Editing a minibinder against a Lactobacillus DUF2187 protein

The target was a DUF2187 domain-containing protein from Lactobacillus, or possibly one domain of it. The site lay across its strands, a short helical stretch and neighboring loops.

Target sequence: MAGYSSHKLTDITVNEKNSAFEVGDMVHVVKEHALPNFDGKIEKKYTNSALVAFKPGAKISQQMFEDFNGHYVVNYDKLKVIAE

Starting binder, 85 residues: MERRVKLKFGDFSVEVEDSEKESDDNYLVRLEQRDKNGKVIGVGQFSLNLEDLYEAIKDFLKTMGLTEEEADEFAKAIIKAIKKQ

This is the structural model for those sequences.
């Protein structure tokens, strides 16, 4: 127990990595093994990873979008929040 | 070929690698959905610790058309197989 201020989490254990991200955040996905760098939106958080929704674009072909059903689960270590 | 976790559930198959890249119980899991002709029509890929895998796999399978019960059954089987390594 790292003494986080949250005392009741419904789905995940809060840690320093996951507290940096919220559902709905736009993120860069970087250095993922099987994919080029791309942008997406966090749809759901887990303790160490997030489900990221994405669309086809300059980096993600239509075929890749269809193959992954527009979703990818990726560790927070490979995400960076896009500041708007 | 030391990756021996390979499972099938209906149109879905899974392969799991035990990657030493992060050594925090991370597993690289690749799910594939194939049509009747064997063509891949869906892919899921997860590099997660074991506790995240169950919920992430279950959620993903449901988005690909499995019922809650089917997704739960397959996700549990995958976790059991990984623990057996």

The binder met the site mainly through its fourth strand and first helix, which faced target residues including Tyr46, Phe68 and Val73. Each design was built on the best so far, the incumbent, and compared with it. All structures and effects on binding were computational calls from a prediction model, not measurements.

The first edit was Leu48Val, in the binder's fourth strand, where leucine packed against target Val73. Predicted affinity increased, and this design became the incumbent. Valine only grazed target Ser49 and Val73, so the gain may have reflected its preference for strands more than any added contact.

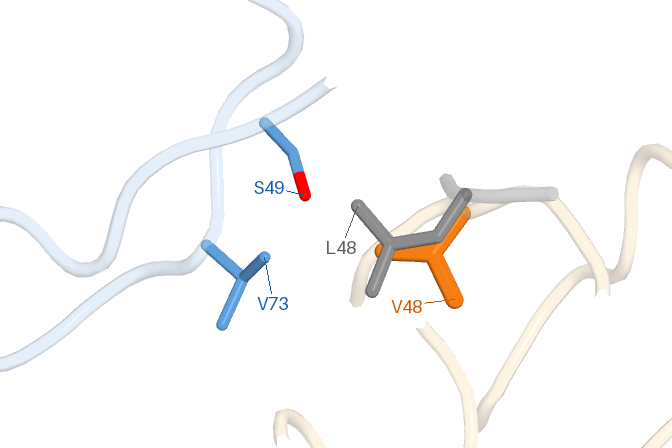
Leu48Val near target Ser49 and Val73, with the old side chain gray, the new one orange and target residues blue. Dashes in these pictures mark polar contacts in a single prediction; some don't hold up in repeat predictions, and the text doesn't count them.

Gly44Pro changed a binder loop residue that just brushed target Phe68. It was predicted to stabilize the complex and was kept. Proline packed against Phe68, although binder Val43 lost its contact with that ring and Gln45 lost a backbone hydrogen bond to target Tyr72. Proline probably supplied a compact nonpolar surface while stiffening the loop.

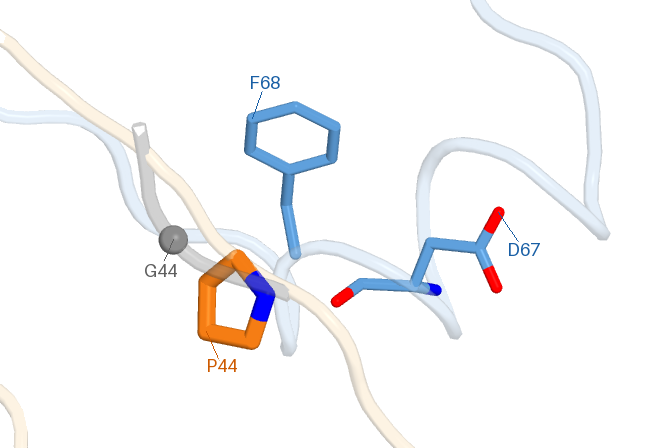
Gly44Pro beside target Asp67 and Phe68.

Phe46Gln replaced an aromatic ring on the binder's fourth strand that rested on target Val73. Predicted binding was far weaker. The binder could no longer be placed with confidence, perhaps because a polar amide was a poor partner for that hydrophobic spot.

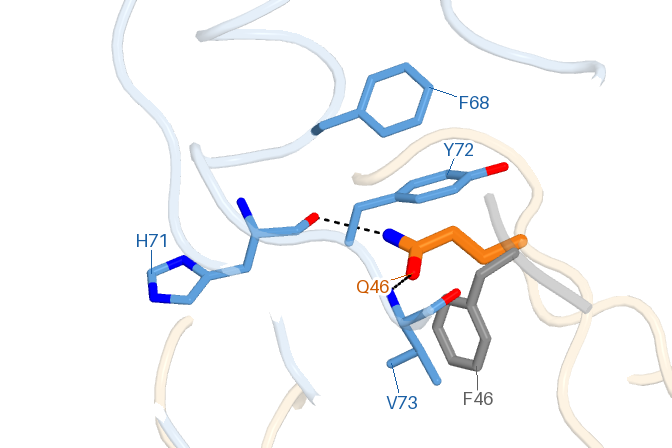
Phe46Gln with target Phe68, His71, Tyr72 and Val73.

Next door, binder Gln45 lay against target Ala34 and Phe68. With Gln45Met, predicted affinity was lower. Methionine made only glancing contact with target Phe68 and Tyr72, so the greasier side chain apparently fitted less snugly.

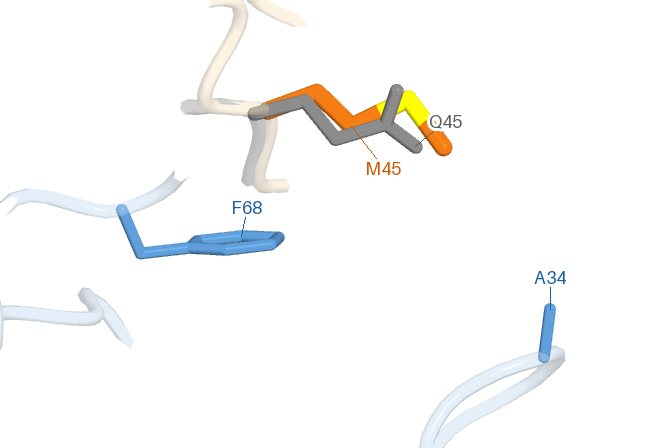
Gln45Met beside target Ala34 and Phe68.

Phe46Ser returned to the ring over target Val73, and produced a much poorer predicted binder. Serine touched Val73 and hydrogen-bonded to its backbone, while binder Thr63 lost contact with target His71. The hydrogen bond seemingly could not pay for the missing ring.

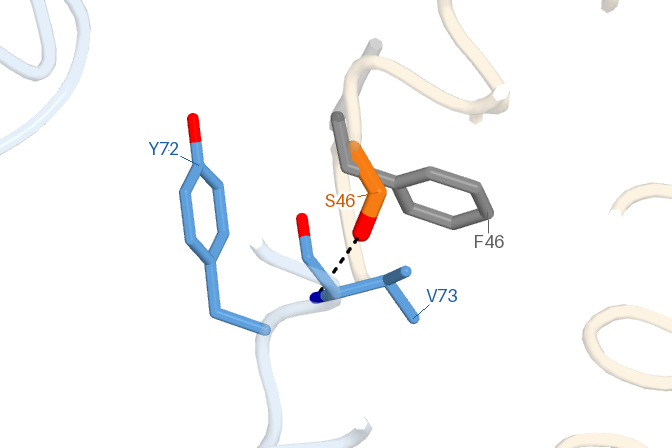
Phe46Ser near target Tyr72 and Val73.

Phe46Val put a small hydrophobic residue in place of the same ring. Predicted affinity fell sharply. Valine still packed on target Val73, and the binder even gained a salt bridge from Glu22 to target Lys78 and contacts from Ser47 to target Tyr72 and Val73, though its Glu51 lost a hydrogen bond to target Thr47. Hydrophobicity alone appeared insufficient, suggesting that the ring's size and shape mattered.

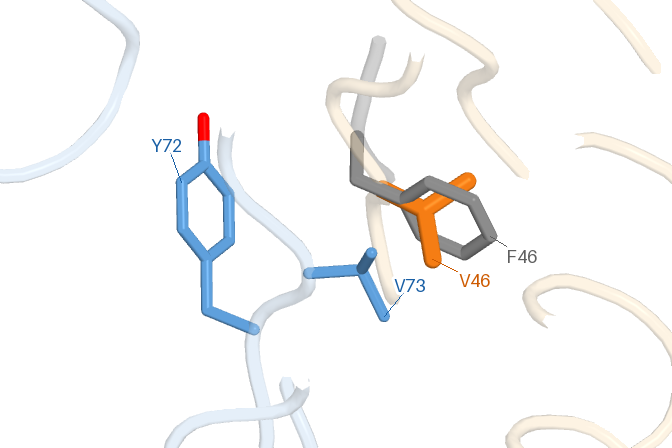
Phe46Val near target Tyr72 and Val73.

Lys58Trp altered a position on the binder's first helix that had no consistent contact with the target. The edit was predicted to destabilize the complex severely. Tryptophan reached target His7, but binder Glu51 lost its contacts with target Thr47, and Glu55 lost its salt bridge to target Lys44. The bulky ring may have disturbed how the helix sat.

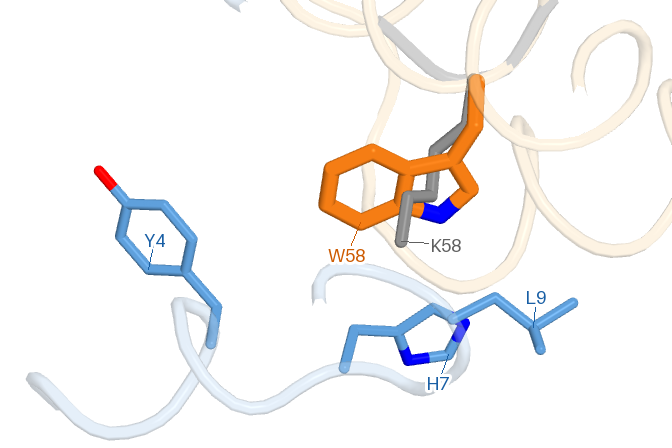
Lys58Trp with target Tyr4, His7 and Leu9.

Val43Lys/Thr63Ile changed two binder positions. Val43, in a loop, packed against target Asp67 and shared a backbone hydrogen bond with it. Thr63, on the first helix, hydrogen-bonded to target Asn69 and touched His71. Predicted binding was stronger, and the pair joined the incumbent. Lysine kept valine's contacts, while isoleucine traded the hydrogen bonds for packing against target Leu51, Asn69 and His71. Better nonpolar coverage or a positive charge near Asp67 could have helped, but neither edit was tested alone.

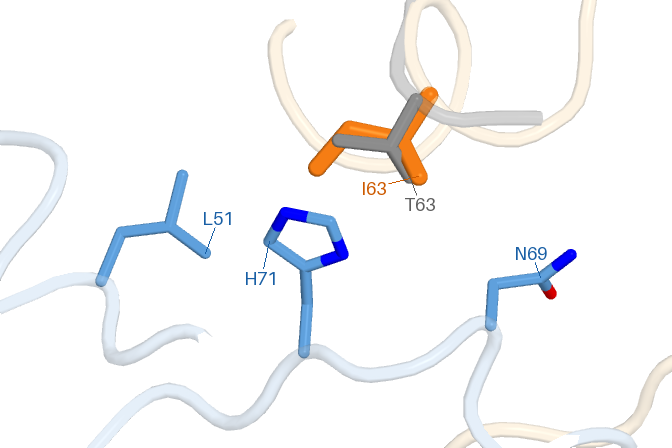
Thr63Ile among target Leu51, Asn69 and His71.

Asp52Tyr/Glu55Met removed two acids from the binder's first helix. Asp52 packed on target Tyr46 and Asn48 and hydrogen-bonded to the backbone of Thr47, Asn48 and Ser49, as well as to the Ser49 side chain. Glu55 touched target Thr10 and Tyr46 and formed a salt bridge with Lys44. Predicted affinity was far lower, and no reliable binding arrangement emerged. Neither replacement could mimic a carboxylate, which probably mattered, though their shares of the loss were unknown.

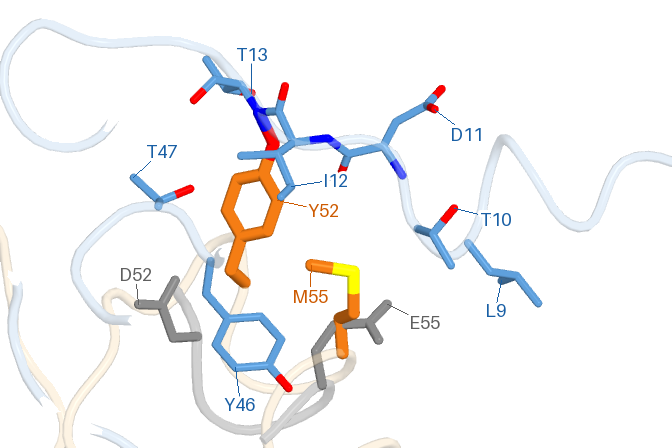
Asp52Tyr/Glu55Met with target residues Leu9 through Thr13, Tyr46 and Thr47.

Pro44Tyr swapped the binder proline resting on target Phe68 for an aromatic residue. This was a far poorer predicted binder. Tyrosine packed against target Phe68 and Asn69 and hydrogen-bonded to the latter. However, binder Lys43 stopped packing on target Asp67, Gln45 left target Ala34, and Asp25 lost its hydrogen bond to target Asn75. Proline's compact, constrained shape may have held its neighbors in place.

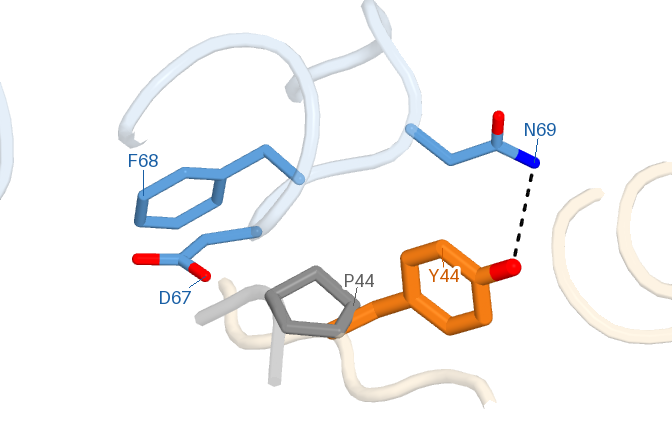
Pro44Tyr beside target Asp67, Phe68 and Asn69.

Glu22Asp shortened a binder loop residue that hydrogen-bonded to target His33. Predicted affinity was essentially unchanged, and the incumbent stayed. Aspartate made no lasting contact, suggesting that this hydrogen bond contributed little.

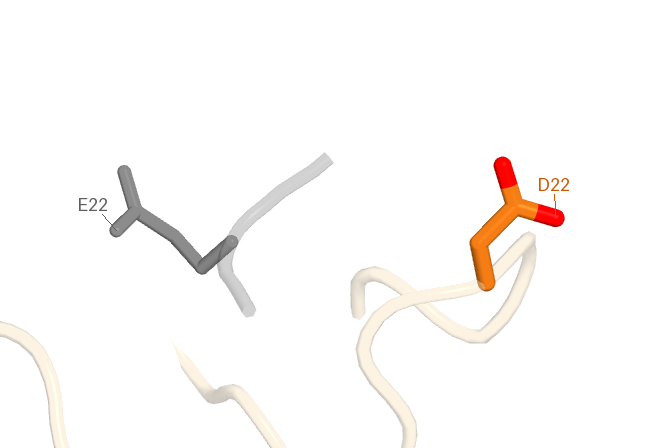
Glu22Asp, with the old binder laid onto the new pose and no target residue close enough to draw.

Gln45Arg/Ala56Glu put charges at two binder positions: Gln45, against target Ala34 and Phe68, and Ala56, on the first helix against target Tyr46 and Val73. Predicted affinity decreased. The binder shifted, and Arg45 took over Lys43's backbone hydrogen bond and packing with target Asp67 while still touching Phe68. Glu56 kept Tyr46 and hydrogen-bonded to target Ser49, but lost Val73. Binder Leu28 and Glu22 gained contacts, and Asp25 lost its hydrogen bond. Either larger side chain might have forced the less favorable placement.

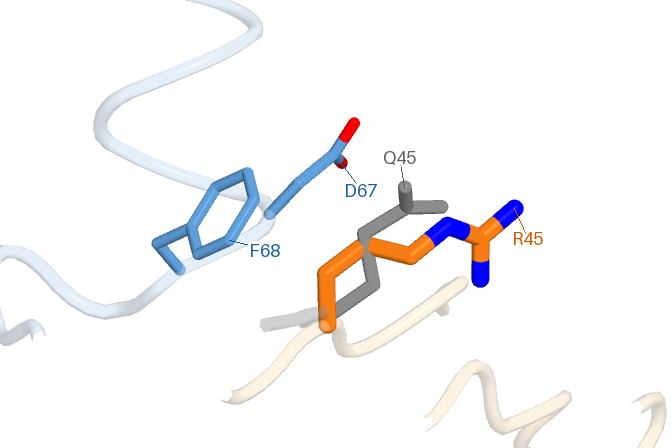
Gln45Arg near target Asp67 and Phe68, with the old binder laid onto the new pose.

Asp25Asn neutralized a binder loop residue that packed against and hydrogen-bonded to target Asn75. Predicted binding stayed about the same, so the edit was not kept. Asparagine lost the packing but preserved the hydrogen bond, implying that the charge was dispensable.

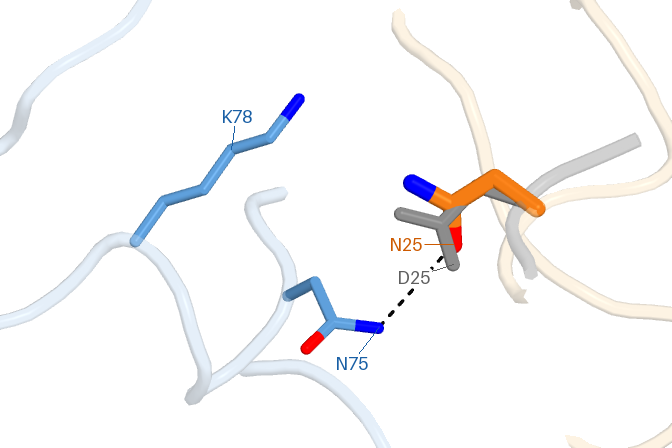
Asp25Asn near target Asn75 and Lys78.

Phe46Gln/Asp52Arg changed the binder ring, which now touched target Tyr72 as well as Val73, and the aspartate bonded to the target's Thr47 to Ser49 turn. Predicted affinity dropped steeply, and the binder's placement became uncertain. Arginine could not accept hydrogen bonds as aspartate did, but Phe46Gln had already caused a large predicted loss alone, so arginine's own cost remained unclear.

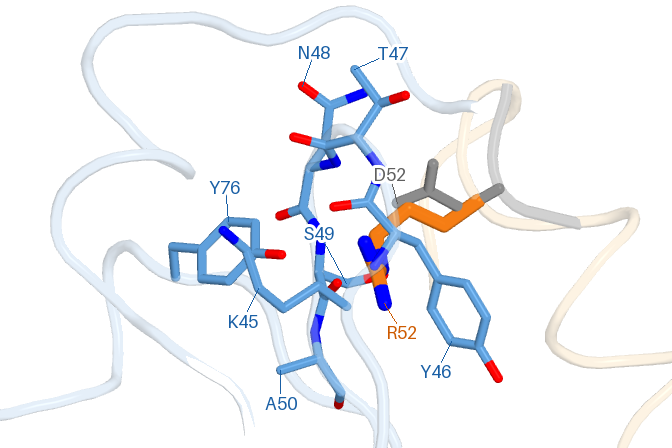
Asp52Arg with target Lys45 through Ala50 and Tyr76, the variant laid onto the earlier design's pose.

Phe46Ile/Ala56Ile placed branched hydrophobic residues where binder Phe46 met target Tyr72 and Val73, and Ala56 met target Tyr46 and Val73. The pair was predicted to destabilize the complex greatly. Ile46 reached only Val73, while Ile56 kept alanine's partners. Binder Val48 lost target Val73, Asp52 stopped packing on target Asn48, and Asp25 lost its bond to target Asn75. Losing the ring, crowding position 56, or both could have been responsible.

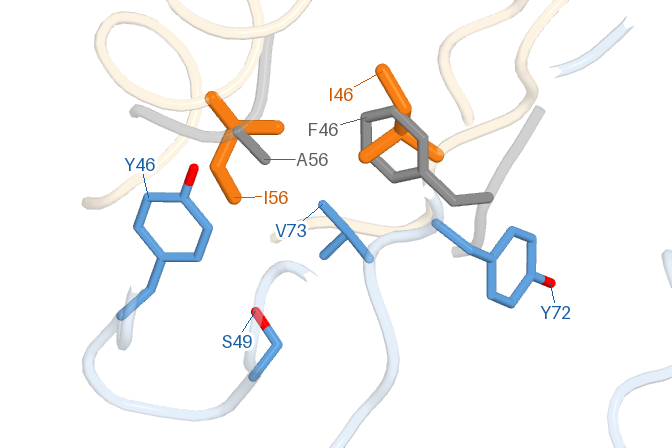
Phe46Ile/Ala56Ile with target Tyr46, Ser49, Tyr72 and Val73.

Pro44Ala/Phe60Val trimmed the binder proline on target Phe68 and a first-helix ring that lay across target Leu51, His71, Tyr72 and Val73. Predicted binding was weaker. Alanine scarcely reached Phe68, and valine only skimmed Val73. Binder Lys43 gained a salt bridge to target Asp67, while Asp25 again lost its hydrogen bond. Thinner packing at either edited position was a plausible cause.

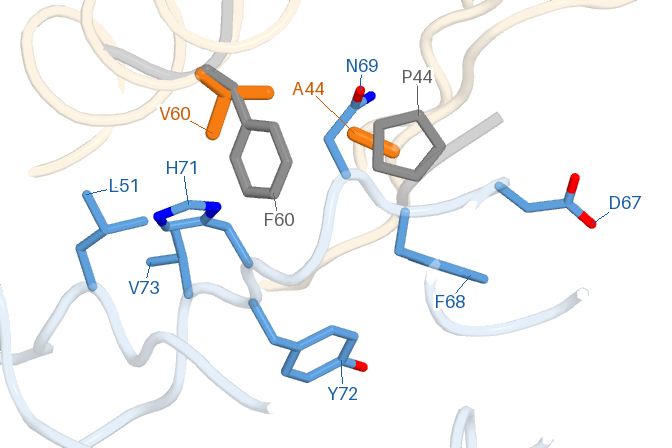
Pro44Ala/Phe60Val with target Leu51, Asp67 through Asn69, and His71 through Val73.

The best design overall carried Val43Lys/Gly44Pro/Leu48Val/Thr63Ile. Its predicted affinity was far higher than the starting binder's, and its interface was modelled with confidence.

Final binder: MERRVKLKFGDFSVEVEDSEKESDDNYLVRLEQRDKNGKVIGKPQFSVNLEDLYEAIKDFLKIMGLTEEEADEFAKAIIKAIKKQ

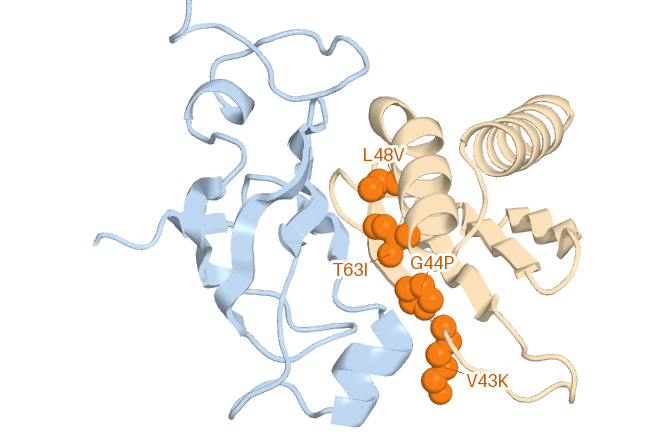
The whole final complex, with the target pale blue, the binder pale orange and side chains that differ from the start as orange spheres.

The predictions favored a binder that covered the target's hydrophobic patch around Val73 with well-fitted side chains. Phenylalanine at binder position 46 had the clearest support, since smaller or polar replacements all fared much worse. Valine was preferred to leucine at 48, and proline at 44 and glutamine at 45 suited target Phe68. Phe60 and Ile63 over target Leu51 and His71, a small Ala56, and Lys43 beside target Asp67 also belonged to the favored design, though their evidence came from paired edits.

On the polar side, the predictions favored keeping binder Asp52 against the target's Thr47 to Ser49 turn and Glu55 near target Lys44, again on paired evidence. Binder Asp59 also bridged to Lys44 but was never varied. Positions 22 and 25 tolerated conservative changes. The predictions argued against bulky aromatics at binder positions 44 and 58, and against accepting a new contact at the expense of established ones.